The surface this binder covers on an archaeal metallopeptidase is built around an exposed β-strand. Loops carrying aromatic and arginine side chains flank the strand, and beside it lie helices that present histidines and a mix of greasy and charged residues.

The target's sequence is: MSKYRERLRVADDFKDVFAIVKDAVEDRFGMRRAGLNLLLQDMPSFIGAYHVLGSNSIVINRYLLNAVKSIARSKEEYNSYIFVVLTHEYLHSLGVVDEYKVRTMTYGLCRDLLGDEHTATIMAKGDPMSYFPELRMLTRLAFGREYEVVKEFDTSNLSYIA

The starting design, an 85-residue minibinder, is: DLLKEFKDFDSDDEIVEILEQFFKFVKEFQKLVKNSGGDGPDSPEDEELFKIIPDLIVKLANYFDKKDDEDLLKALFKKDGVFVF

Predicted complex (target, then binder):
Amino acid sequence: MSKYRERLRVADDFKDVFAIVKDAVEDRFGMRRAGLNLLLQDMPSFIGAYHVLGSNSIVINRYLLNAVKSIARSKEEYNSYIFVVLTHEYLHSLGVVDEYKVRTMTYGLCRDLLGDEHTATIMAKGDPMSYFPELRMLTRLAFGREYEVVKEFDTSNLSYIA
Amino acid sequence: DLLKEFKDFDSDDEIVEILEQFFKFVKEFQKLVKNSGGDGPDSPEDEELFKIIPDLIVKLANYFDKKDDEDLLKALFKKDGVFVF
């Protein structure tokens, strides 16, 4: 339990947080995969992230992510947002298609590995709007097609051989 | 079925075409991944299809956000395996 809390507190980028997600999901559910990419794309705020079934990509809404970064009171709070979002989409990429099941699995994982009071557990129990009410005030914008590919997001293909 | 209901709706012809292109693309992509044995896309054609998805999703999101029809888009995506957080 405490090892995941400490790792999440000190994580510095998406690669660090995603490594925690993969280890946590494997520890709790026995599932793992490689070959995922992360894209950052600005979108209207009703989309936090998405995953197309069968694809090798998770896409996070950068407009929302940047807002969370400016609102979060600590690095751990920001990392917790990323952790919950990535866990949700990672479980979908592992073949868990039922939305209710993914939400239940994510919440249970956070509670069991991080504790009832941890920021990630609170986020997974509800939604980001409940934890960050300031997000409801974001300006509605129309966005272009540009996106960013996060470098070295999943290094399993580069260095890890079981 | 939801796409049929949307087409019967008084919708902009351009957005209907974008939705049809999107669902056709998603189905073609999922078939391609399934036929490749699950190793994922690693050809130039697969990479090109991959670049189209973010473009179509943001266009659809902009339109449905402007129309205050976010729930309809989420329902359409879910039916075709686009999981939205």

All structures here are computed, and every effect on binding is an estimate that no experiment has tested.

In the starting model, the binder's C-terminal strand pairs with the target's strand, making backbone hydrogen bonds to target G48, A49, H51 and L53. Binder helix 2 rests on the target loop from L53 to S55. Helix 3 runs past target Q41, P44 and the long loop from R140 to Y147, and helix 4 covers target F46. A script picks the mutations, and each candidate is compared with the incumbent, the best design so far.

The first candidate, L56K, is expected to reduce affinity sharply. Binder L56 sits in helix 3 and has no consistent contact with the target, yet with lysine there the model cannot place the binder reliably. Lost contacts cannot account for this. One plausible reading is that the leucine belongs to the binder's own hydrophobic core, where a charge would unsettle the helix that so much of the interface rests on.

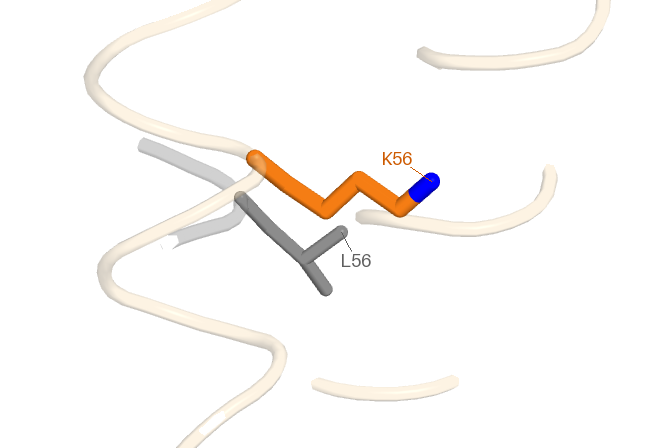
L56K, with no target residue near enough to draw; in the close-ups the old side chain is gray, the new one orange and target residues blue. Here and below, any dashes link polar atoms that lie close in one sampled model; a bond that most other predictions lack is treated as absent in the text.

With V33I, expected affinity is essentially unchanged. Binder V33, in helix 2, lies against target G54, and isoleucine does the same. Both side chains are hydrophobic and β-branched, and the extra carbon finds no new partner beside the glycine. The incumbent keeps its valine.

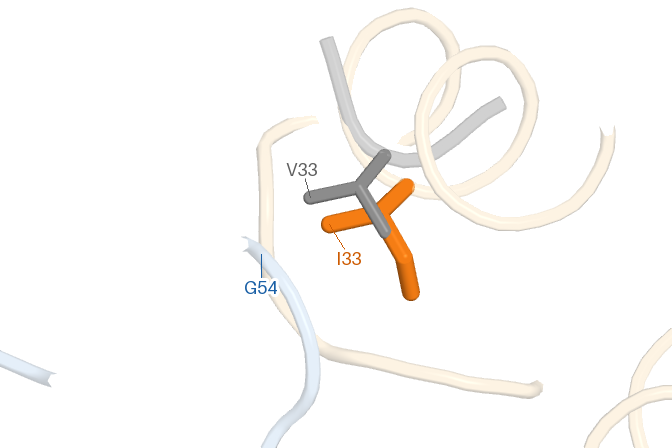
V33I beside target G54.

K51A is likewise expected to leave affinity about where it is. This lysine in binder helix 3 only grazes target Y147, as does the alanine that replaces it. Removing both its length and its charge makes little difference, which suggests a position on the rim of the interface. The mutation is not kept.

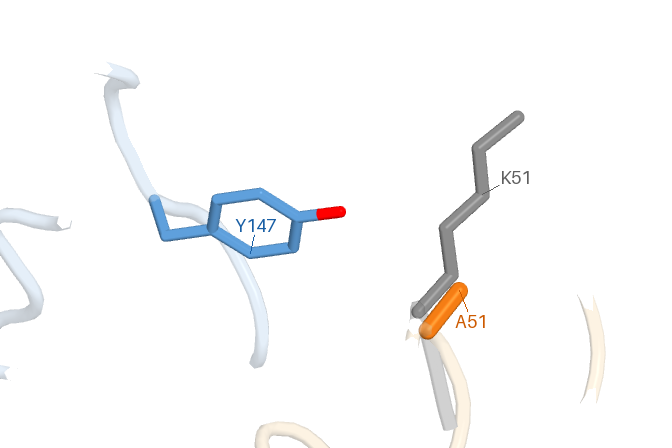
K51A near target Y147.

For E70P, the prediction is no real change in affinity. Binder E70, in helix 4, leans on target F46 and forms a salt bridge with target R140. Proline keeps the contact with the aromatic ring and gives up the bridge. Binder D65 and D68 also pair with R140 in the starting design, so this glutamate's charge may be redundant. Proline often disrupts helices, but it is probably tolerated here because it falls near the helix's beginning. E70 stays.

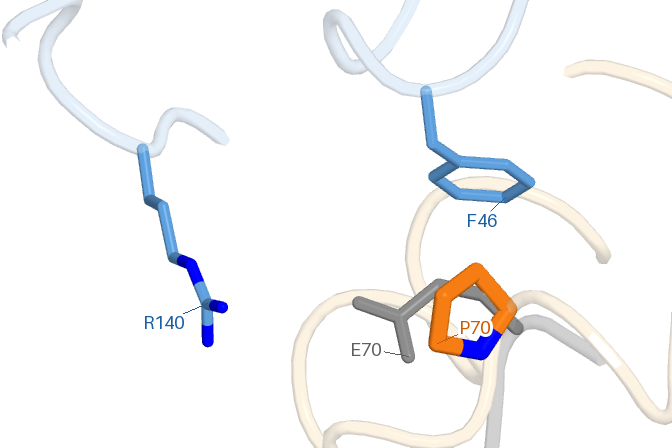
E70P with target F46 and R140.

K78R is expected to enhance affinity. The lysine, in binder helix 4, has no lasting contact with the target, whereas arginine lies against target E99 and forms a salt bridge with it. The charge is the same, so the likely advantage is geometric: arginine reaches a little farther, and its flat guanidinium group pairs well with a carboxylate.

There are costs. The arginine comes close to the positive charge of target R103, binder K74 loses its hydrogen bond to the backbone of target F46, and binder V84 leaves target I47. The balance is still favorable, and this candidate becomes the incumbent.

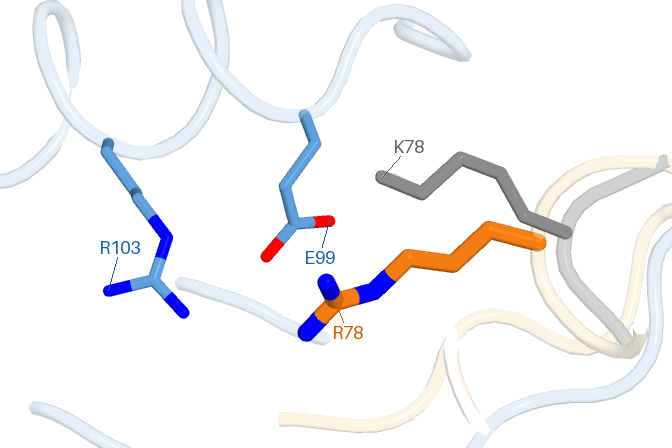
K78R with target E99 and R103.

Next comes F29Y, with no appreciable effect on expected affinity. In binder helix 2, phenylalanine and tyrosine both rest on target S55, and the added hydroxyl gains no hydrogen bond to the target. Elsewhere, the salt bridge from binder D55 to target R145 disappears without an evident penalty. The incumbent retains F29.

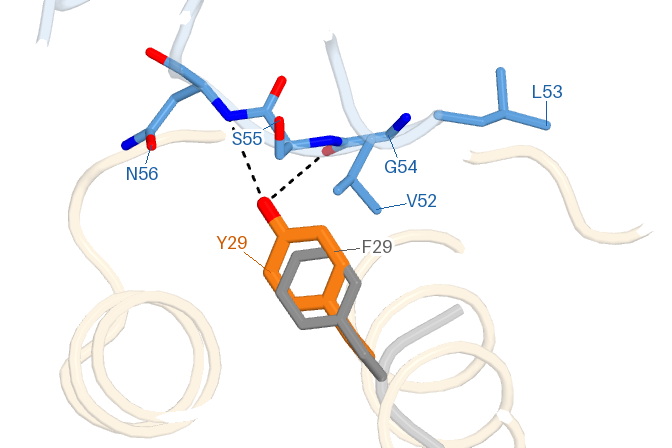
F29Y beside the target stretch from V52 to N56, including S55.

A large drop in affinity is expected from D68W. Binder D68 lies in the loop between helices 3 and 4 and forms a salt bridge with target R140. With tryptophan, no dependable binding pose emerges, so there are no new contacts to inspect. The mutation replaces a small acid with a bulky, uncharged ring system, which may fit poorly in this short loop or beside the arginine.

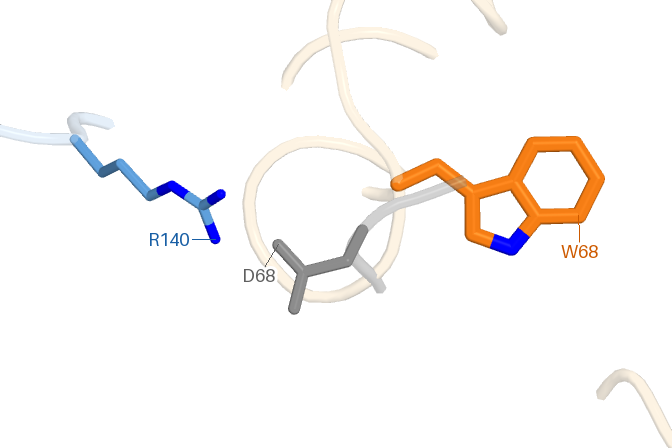
D68W, laid onto the earlier design's pose, with target R140.

D68E, at the same position, is expected to make little difference to affinity. Glutamate touches target R140 but no longer forms the salt bridge, and binder V58 picks up a contact with target M43. The bridge itself therefore seems dispensable. Taken together, the two mutations suggest that tryptophan's trouble lies in its bulk or in the loss of a polar, acidic group. The incumbent keeps D68.

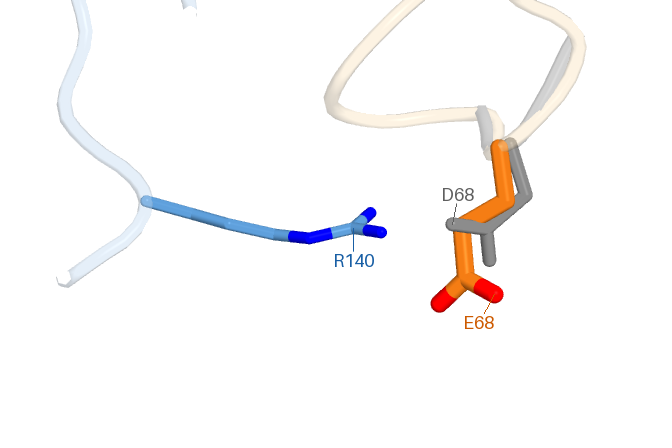
D68E with target R140.

F50V is expected to reduce affinity. The phenylalanine in binder helix 3 sits against target S57, while the smaller valine contacts target Y147 instead, and the pose shifts. Binder G38 gains a backbone hydrogen bond to target N56, and binder F83 and V84 gain contacts with target H51 and I47, respectively, but binder V33 comes off target G54. Those gains apparently cannot make up for a large ring that fills the space between the proteins. F50 remains.

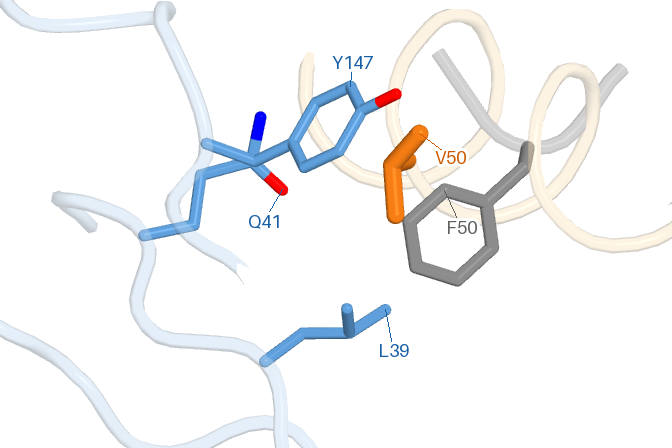
F50V with target L39, Q41 and Y147, with the old binder laid onto the new pose.

Predicted affinity also falls with I57L. Binder I57, in helix 3, rests on target Y50, whereas leucine turns to target P44. Binder L49 gains contact with target V52, and binder F50 with target L39 and Y50. However, binder P54 loses its backbone hydrogen bond to target Q41, and binder N62 loses both its contact with target A142 and its hydrogen bond to the backbone of F143.

Leucine and isoleucine have the same atoms and differ only in where they branch. That seems enough to reseat the helix and pull its polar groups away from their partners, and the mutation is dropped.

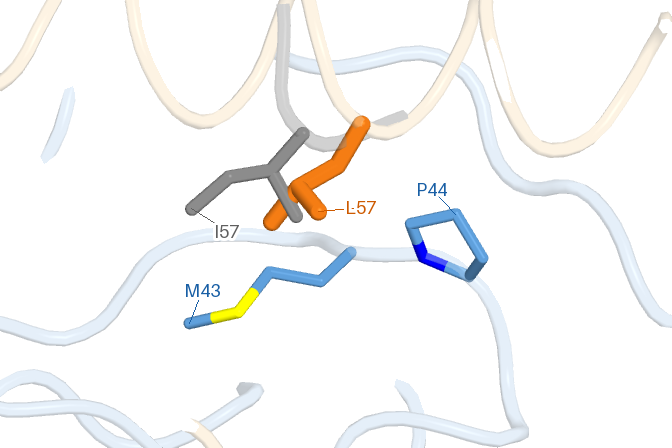
I57L with target M43 and P44, with the old binder laid onto the new pose.

V58H is expected to reduce affinity substantially. Binder V58, also in helix 3, nestles against target Q41 and F143. Histidine instead touches target M43, P44, A142 and R145, and forms a hydrogen bond to R145. Binder P41 and F50 also reach target L39, and F50 makes a backbone hydrogen bond to target Q41.

Meanwhile, binder P54 loses its hydrogen bond to that glutamine, binder I57 leaves target Y50, and binder N62 leaves target A142. The larger, polar ring probably cannot fit where the valine sits and displaces the helix. A side chain can touch more of the target and still make a poorer design, so the incumbent stands.

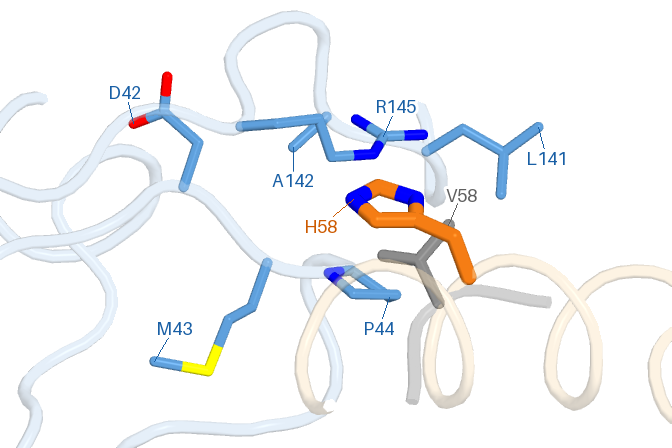
V58H with target D42, M43, P44, L141, A142 and R145, with the old binder laid onto the new pose.

D39I is expected to enhance affinity greatly. Binder D39, in the glycine-rich loop between helices 2 and 3, makes only glancing contact with target N56. After the mutation, the backbones of binder I39 and G40 both hydrogen-bond to N56. Binder D46 bonds to the backbone of that same asparagine, and binder P41 settles against target G35. The salt bridge from binder D55 to target R145 is lost, as is the contact between binder F85 and target A49.

The new bond at position 39 comes from the backbone, so the isoleucine side chain seems to act indirectly. Its branching may restrict a floppy loop to a shape that suits the target, and removing a charge from this acidic stretch may help too. The candidate becomes the incumbent, carrying K78R + D39I.

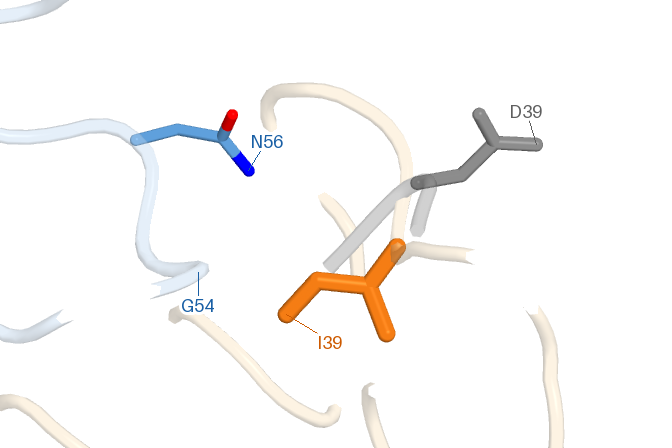
D39I with target G54 and N56.

With D55F, affinity is expected to decline. Binder D55, in helix 3, lies against target R145, and so does phenylalanine. The incumbent already lacks a salt bridge here, so breaking one cannot be the explanation. Binder V58 loses contact with target G144 and binder V82 with target Y50, while binder V84 and F85 regain target I47 and A49. This exchange does not clearly explain the result, though a small acid may simply suit the arginine's surroundings better than a large hydrophobic ring. D55 is retained.

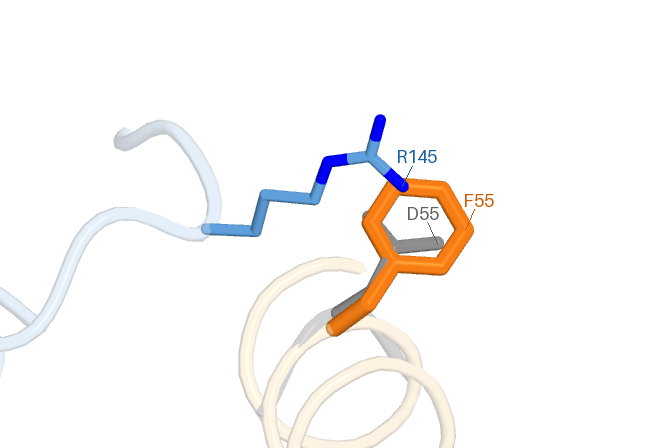
D55F with target R145.

L49I is expected to cause a steep loss of affinity. In the incumbent, L49 of binder helix 3 rests on target V52, but isoleucine holds no consistent contact with the target. Binder V58 also loses target M43, and binder V82 loses target Y50. Isoleucine branches closer to the backbone, which likely keeps it from reaching the valine as leucine does and disturbs the packing farther along. The leucine stays.

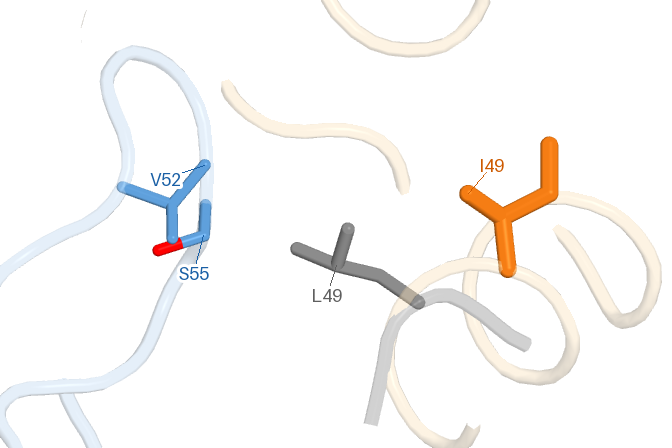
L49I with target V52 and S55.

E70P, now tried on the incumbent with both accepted mutations, is again expected to leave affinity much the same. As before, proline in binder helix 4 keeps the contact with target F46 and gives up the salt bridge to target R140. The repeat supports the idea that this charge pair contributes little, and the incumbent is unchanged.

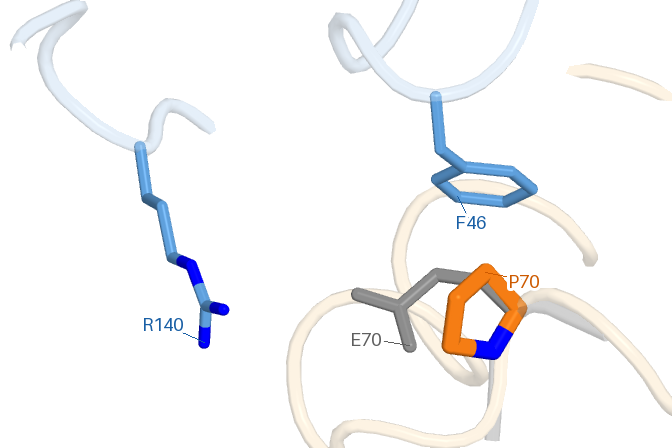
E70P in the updated incumbent, with target F46 and R140.

The best design overall is K78R + D39I. It is expected to have much higher affinity than the starting design, and its interface is modelled with confidence.

Its sequence is: DLLKEFKDFDSDDEIVEILEQFFKFVKEFQKLVKNSGGIGPDSPEDEELFKIIPDLIVKLANYFDKKDDEDLLKALFRKDGVFVF

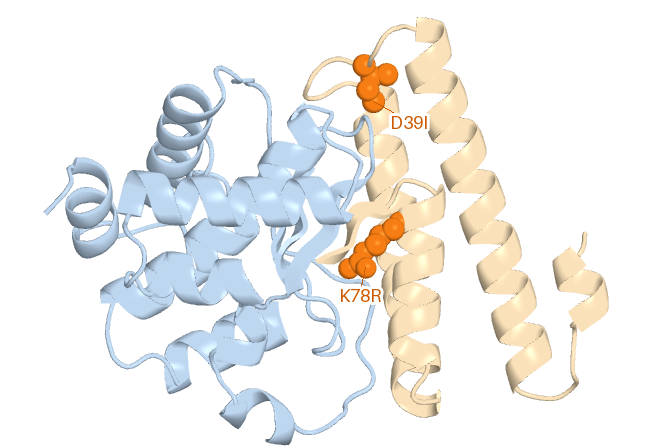
The final complex, with the target in pale blue, the binder in pale orange and the side chains that differ from the start as orange spheres.

For this target, the predictions favor a binder that pairs with the exposed strand and sets a closely fitted helix alongside it. In the final model, binder G81, F83 and F85 supply the backbone pairing, with F83 against target L53, H92 and V97, and F85 against target V84, V85, H88, R103 and P128. These positions were never mutated, so their role rests on the structure alone.

Along binder helix 3, the predictions favor specific hydrophobic shapes: leucine at 49 against target V52, a large aromatic at 50 by target L39 and S57, isoleucine at 57 against target Y50, and compact valine at 58 by target M43 and F143. Leucine at 56 appears to support them without touching the target. The predicted gains lie at the edges, from isoleucine at binder position 39, whose loop bonds to target N56, and arginine at 78, paired with target E99. Binder positions 29, 33, 51 and 70 tolerate the substitutions tried, and either acid serves at 68.

The predictions argue against a charge at binder position 56, a smaller side chain at 50, a larger polar one at 58, and bulky aromatics in place of the acids facing target R140 and R145. Even a swap between leucine and isoleucine, at 49 or 57, is expected to cost affinity.